Q: The target is a YbhB/YbcL family Raf kinase inhibitor-like protein: MKLKSEDFVDNGSIPSEFTCDGRDVSPQLSWEDVPEKTKSFALAVTDPDCPIGTWIHWLVYDISKDMREIERESLPEGTKEVDNDFGKKSYGGPCPPSGTHRYFFTLYALDTEHLEGVNKRNFIEKVEKHTIEKAEIKGLYRRQ

The starting minibinder is: QRNFSGFSPALREKLEIMEEQLFLARRILRMLKEGLASKEAAEEFLERFKAYIDREEAKLPEEDREEYREYADRLLKELREGVAAK

This is the structural model for those sequences.
């Protein structure tokens, strides 16, 4: 499985439009080479470089098995979100206090159509329990 | 930007990093004010920030800890008041 974006390349800079220095909207994501047994997808966006601990920017689940793209500032119907570390159920863009931080966009192909009882604390555990395969791209951002 | 030039290198470094975390704090307070964040999330951030402060203080030489704590307590008070106002 391969994950990519029209808005940034792996190990490349995230445009300010998708960050706290711009419109703070989610970038485009697309994927291919999906495992045959996939029943849904989940997505996590995290920053491990935050001094106070890994910062959760976006948690998404129940993405339809037929989806191959998430458009900018959008989610497919039926898709669910969990609170991020800003306390909102939506994308919160890069906003590193200093330096260049790494932002990991991790897509999980799952063997179940729906997840139950998902919250911020158990998201990764529940997702990984059902993961067939994952794909990841890393974006970089430094405050402008 | 604060001037920490009169402090030891160790104290200065930690004060500078603590002050840089204010960008995350300001973002959360703005979102709370706009109804885009919950009060519970802002309180959780404050707990994580306080835990970070306590951890970093323990790494300082004892002679630097009082100055670090005084600065940290002023920042925490300001942030708590911002959360409570919502």

A: All structures and outcomes here are computed predictions, so real binding may differ.

Q: Is the binder swap I17Y neutral as far as binding goes?

A: No, it's predicted to be detrimental. I17, in helix 1, rests against the target's P51. The tyrosine variant cannot be placed reliably, so contacts don't explain the loss. The parent sequence keeps I17.

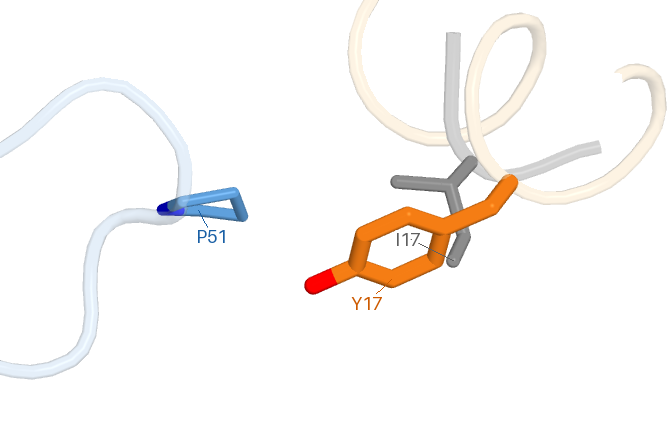
I17Y beside target P51, with the old side chain gray, the new one orange and the target blue. The close-ups each come from a single predicted structure, whose polar contacts are dashed; the text goes by what most predictions agree on, which may be fewer bonds.

Q: Does Q21F tend to improve or spoil binding?

A: It seems to do neither in the predictions. On helix 1, glutamine touches target P51, while phenylalanine also reaches I52, and binder R48 gains a hydrogen bond to that isoleucine's backbone. The extra contact brings no clear benefit, so Q21 stays.

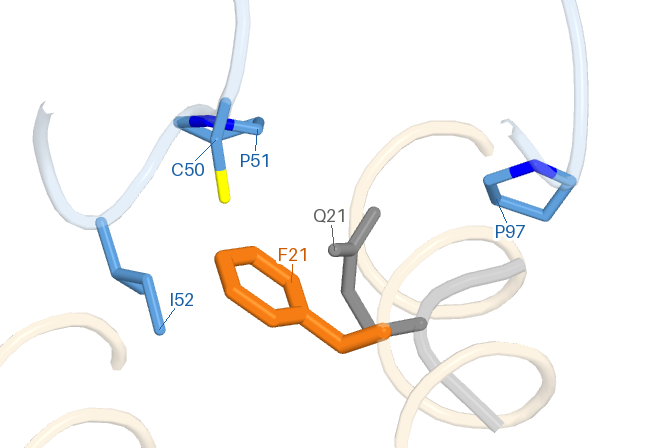
Q21F with target C50, P51, I52 and P97.

Q: Does R55K strengthen or weaken the complex?

A: Neither, as modelled. R55 in helix 2 only grazes target P51, and the shorter lysine makes no lasting contact, so there is probably little to lose. R55 stays.

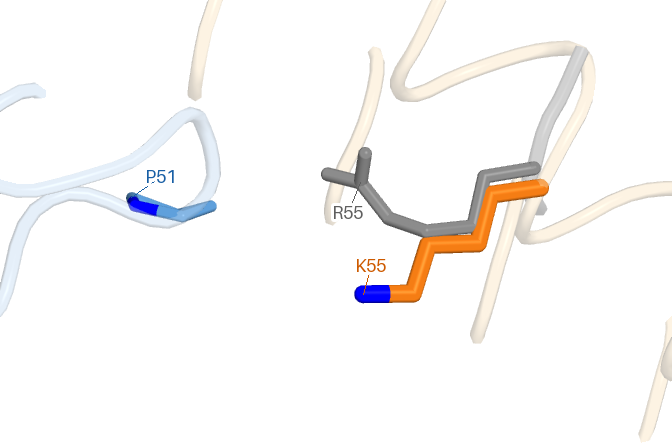
R55K near target P51.

Q: Is M31N a neutral change?

A: No, it's predicted to be highly beneficial, and it enters the parent sequence. Methionine on helix 1 lies against target F86 and K88. Asparagine still touches K88 and hydrogen bonds to the F86 backbone, suggesting that a short polar side chain suits this exposed loop. Elsewhere, binder F23, L24 and I28 gain contact with target C20, P97 and F86 respectively, while binder E20 loses its packing against target S98.

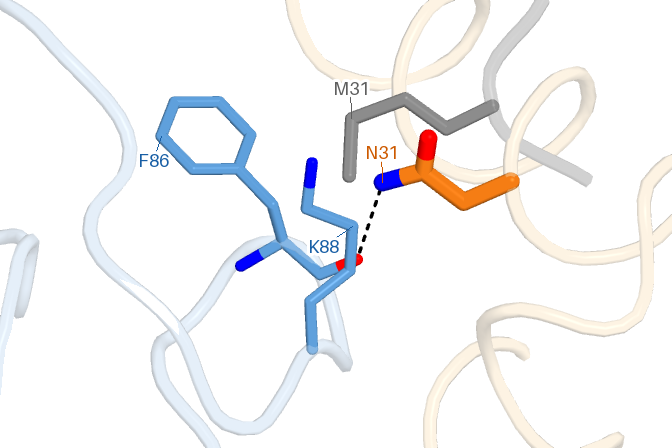
M31N with target F86 and K88.

Q: Would L32I improve or spoil binding?

A: It's expected to improve it, and is carried forward. Neither side chain at this helix 1 position holds onto the target, so the effect may be indirect. Binder E20 gains contact with target P97, and binder R27 a hydrogen bond to the target's G93 backbone, although binder F23, L24 and N31 let go of target C20, P97 and K88 respectively.

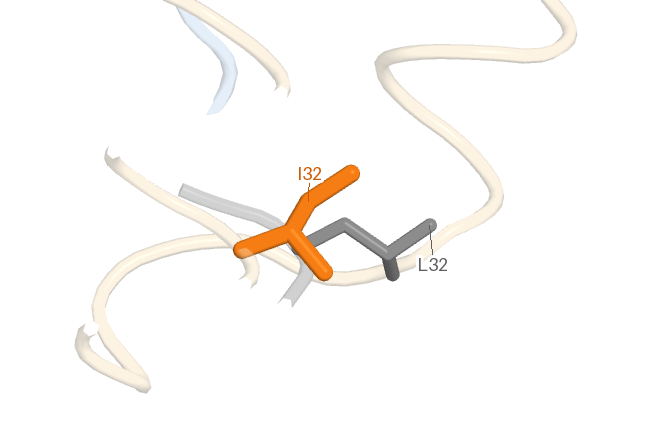
L32I, with no target residue near enough to draw.

Q: Does Y52M make the complex stronger or weaker?

A: Neither, by prediction. Both side chains sit against target P51 and I52 from helix 2, so nonpolar contact may matter more than the ring. Binder R55 adds a hydrogen bond to the target's P51 backbone, but the parent sequence keeps Y52.

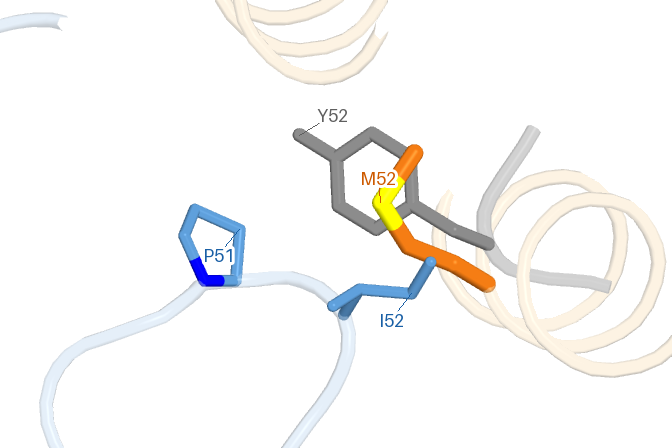
Y52M beside target P51 and I52.

Q: Is E20R neutral for binding?

A: Yes, it's modelled as neutral, and E20 stays. This helix 1 glutamate touches target P97 and hydrogen bonds to S98, whereas arginine touches both without the bond. Binder L24 replaces F23 against target P97, and binder R27 nears the like-charged target K88. The charge at position 20 seems to matter little.

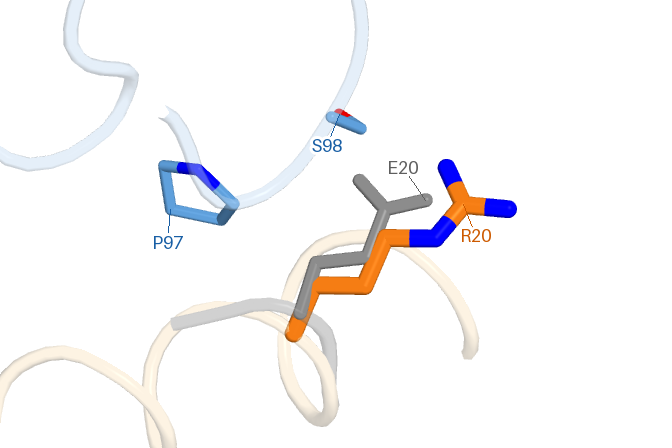
E20R with target P97 and S98.

Q: Can you tell me whether R55M helps or spoils binding?

A: It appears to do neither in the predictions, and isn't kept. Arginine merely brushes target P51 and I52, and methionine finds no stable partner, so the positive charge looks dispensable.

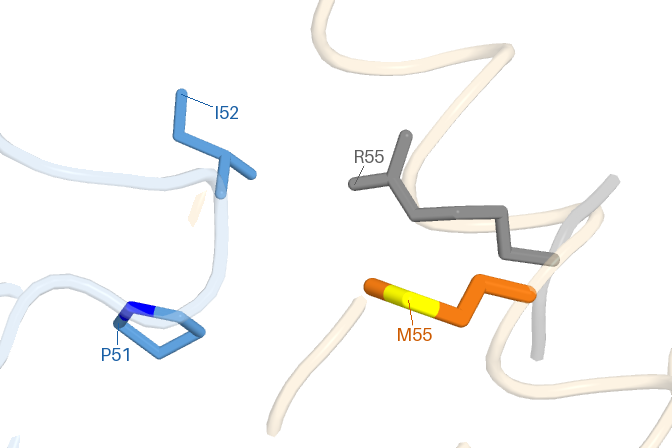
R55M near target P51 and I52.

Q: Does L24Y strengthen or weaken the complex?

A: It's predicted to do neither. Leucine on helix 1 nestles against target I52, W55 and F86, and the larger tyrosine trades I52 for C50 and P97. Binder N31 regains target K88, but binder R27 loses its hydrogen bond to target G93. Gains and losses may cancel, and L24 stays.

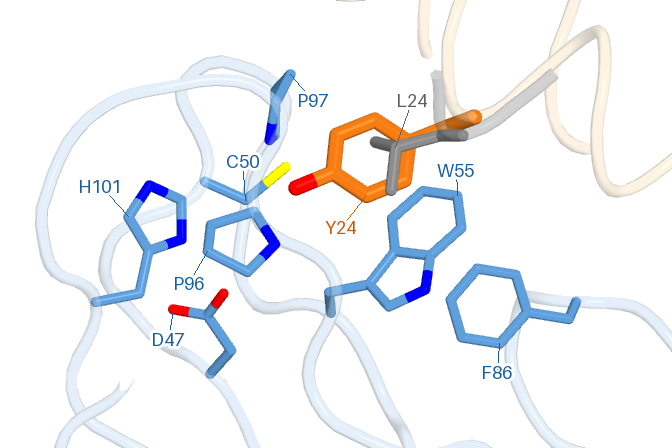
L24Y among target C50, W55, F86 and P97.

Q: Is A37V a neutral swap?

A: No, it's predicted to be severely detrimental, and is dropped. A37, in a binder loop, sits against target G87. Valine also reaches target K88, as does binder N31, while binder R27 loses target C95. A branched side chain may be too bulky this close to the target's backbone.

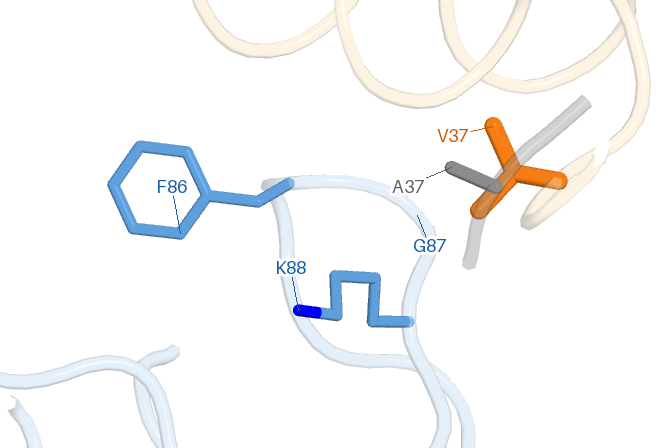
A37V beside target F86, G87 and K88.

Q: Does E44D tend to improve or spoil binding?

A: Neither, as computed. Both acids form a salt bridge from helix 2 to target K120 and lie near the like-charged D85, so shortening the side chain preserves the charge pattern. Binder N31 picks up target K88, and binder E20 loses target P97. E44 stays.

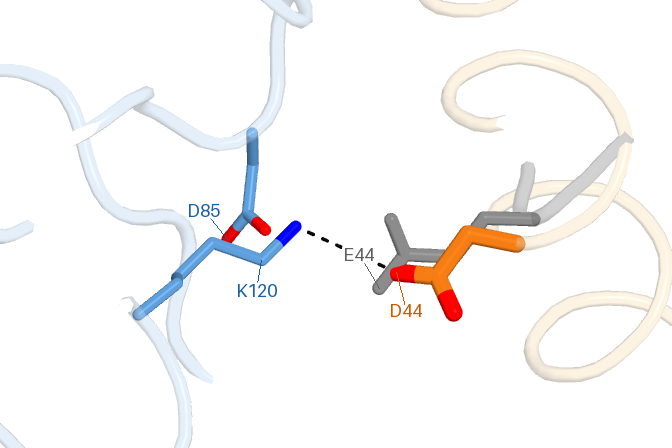
E44D with target D85 and K120.

Q: Is the complex stronger or weaker with A37L?

A: Far weaker, by prediction, so A37 remains. Alanine fits against target G87, but the leucine variant has no dependable modelled position from which to read contacts. Together with valine, it suggests there is little room here.

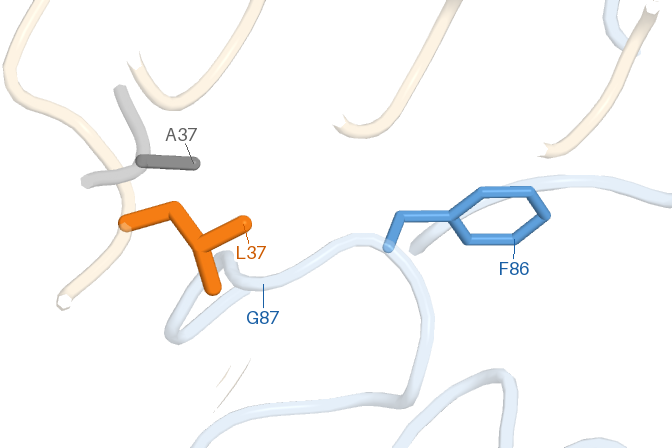
A37L near target F86 and G87.

Q: Are E16I, F23H and G82A neutral when made together?

A: No, they're predicted to be beneficial, and this variant becomes the parent sequence. On helix 1, F23 leans on target P97, whereas the more polar histidine leans on C95. Binder positions 16, in helix 1, and 82, in helix 3, have no persistent target contact before or after. Alanine may steady its helix better than glycine, but no single swap can take the credit.

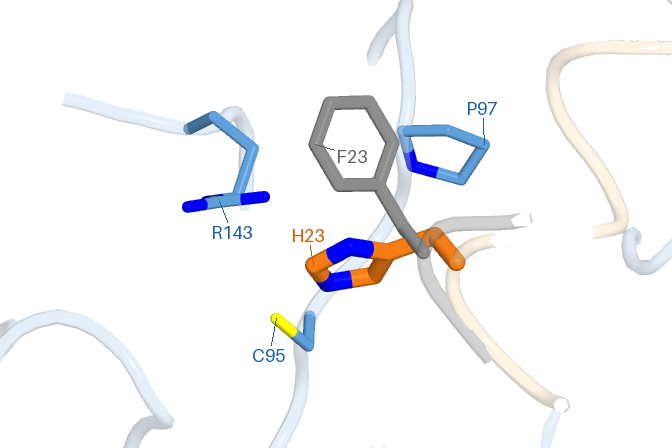
F23H with target C95, P97 and R143.

Q: Would R48L improve or spoil binding?

A: Seemingly neither, as modelled. From helix 2, arginine contacts target I52 and W55, hydrogen bonds to the T54 backbone and forms a salt bridge with D85. Leucine retains only I52, whose backbone gains a hydrogen bond from binder R55. That may compensate, or the lost polar contacts may barely repay the cost of shedding water. R48 stays.

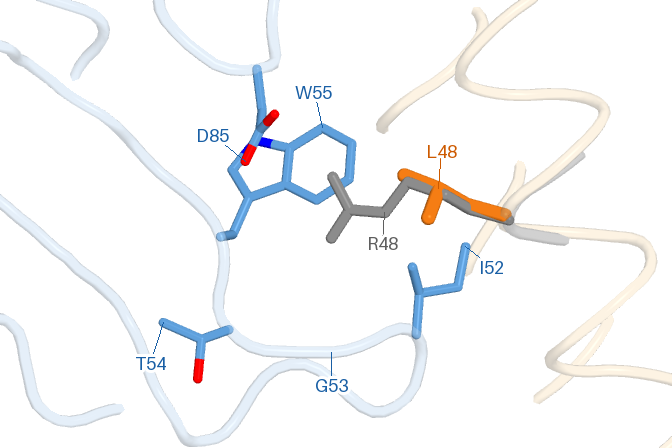
R48L with target I52, T54, W55 and D85.

Q: Do Q21M, H23K and A84E together strengthen or weaken the complex?

A: They're predicted to weaken it, and none is kept. Methionine extends position 21 from target P51 to C50 and I52 as well. Lysine at 23 leaves target C95 to touch P97 and hydrogen bond to its backbone. Position 84 in helix 3 stays off the interface. Binder N31 and L36 gain target K88, while binder F49 loses target I52. These contacts don't clearly explain the decline or single out a swap.

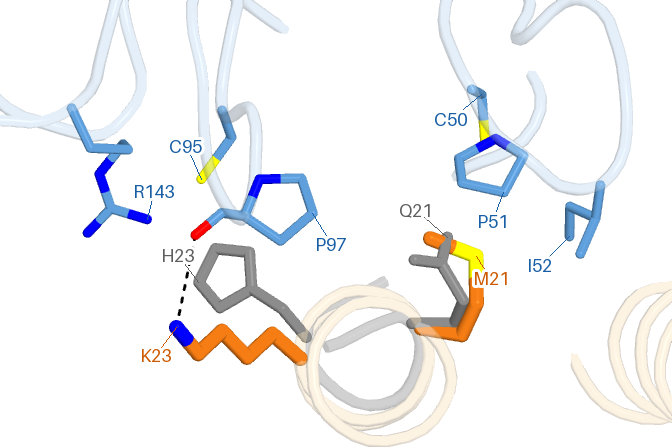
Q21M and H23K with target C50, P51, I52, C95 and P97.

Q: Is R55Y neutral as far as binding goes?

A: Yes, it's predicted to be neutral, and R55 stays. Arginine skims target P51 and I52, while tyrosine settles on nothing. As with lysine and methionine, this points to a tolerant position at the rim.

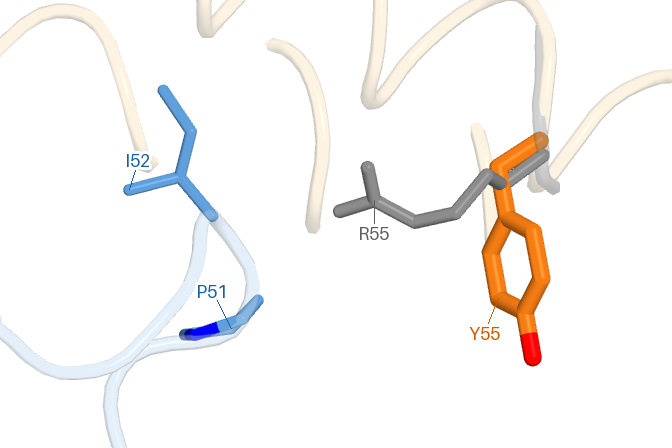
R55Y near target P51 and I52.

Q: Does I17R tend to help or spoil binding?

A: It's expected to do neither, so I17 stays. Arginine gives up isoleucine's contact with target P51 and only just reaches S98, while binder Q21 gains target I52. Losing P51 here seems affordable, so that alone is unlikely to explain the tyrosine result.

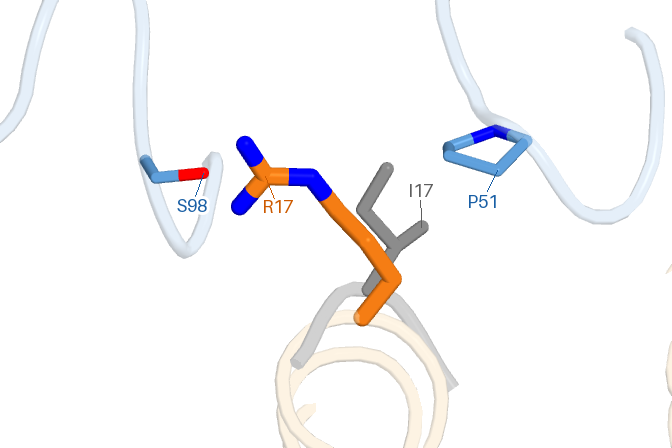
I17R with target P51 and S98.

Q: Does H23V strengthen or weaken the complex?

A: Neither, by prediction, and H23 stays. Histidine rests on target C95, whereas the smaller valine only grazes C95 and R143. Target I52 gains binder Q21 but loses binder R48 and F49. Histidine itself therefore seems inessential.

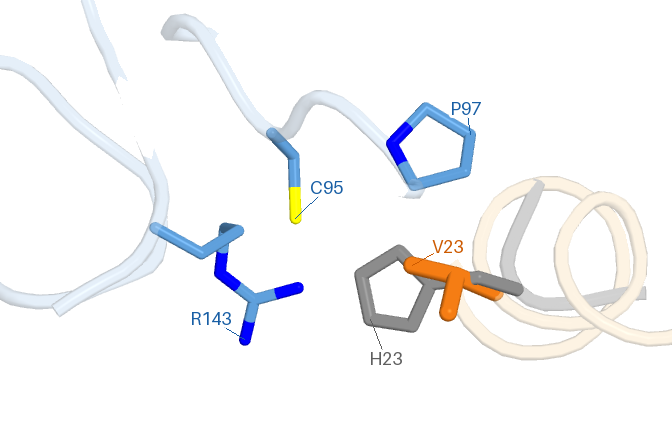
H23V with target C95, P97 and R143.

Q: Which variant ranks best overall?

A: The one carrying E16I, F23H, M31N, L32I and G82A, predicted to bind far better than the start and with a confidently modelled interface: QRNFSGFSPALREKLIIMEEQLHLARRILRNIKEGLASKEAAEEFLERFKAYIDREEAKLPEEDREEYREYADRLLKELREAVAAK

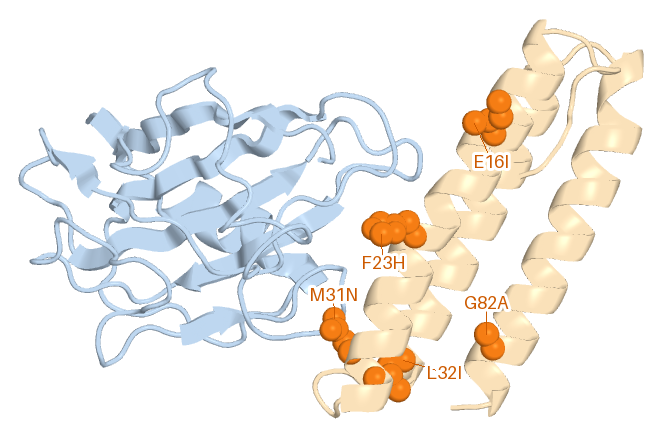
The final complex, with the target pale blue, the binder pale orange and side chains that differ from the start as orange spheres.

Q: What does this target want from a binder?

A: The predictions favor two helices covering its nonpolar patches. Binder L24 and I28 meet target W55 and F86, while binder F45, F49 and Y52 gather around target I52. Binder I17, Q21 and Y52 cover target P51. Larger side chains at 21 or 24 bring no clear gain.

Around that core, the predictions favor polar groups that reach the target's backbone, above all asparagine at 31 bonding to target F86. Binder R27 bonds to the target's G93 backbone and pairs with its D24, though no swap tests this. Either acid at 44 pairs with target K120. Binder positions 20, 48 and 55 tolerate changes in charge, and isoleucine is favored over leucine at 32, away from direct contact.

The predictions argue against tyrosine at 17, the combination of Q21M, H23K and A84E, and especially valine or leucine at 37, where a small alanine suits the close approach to target G87.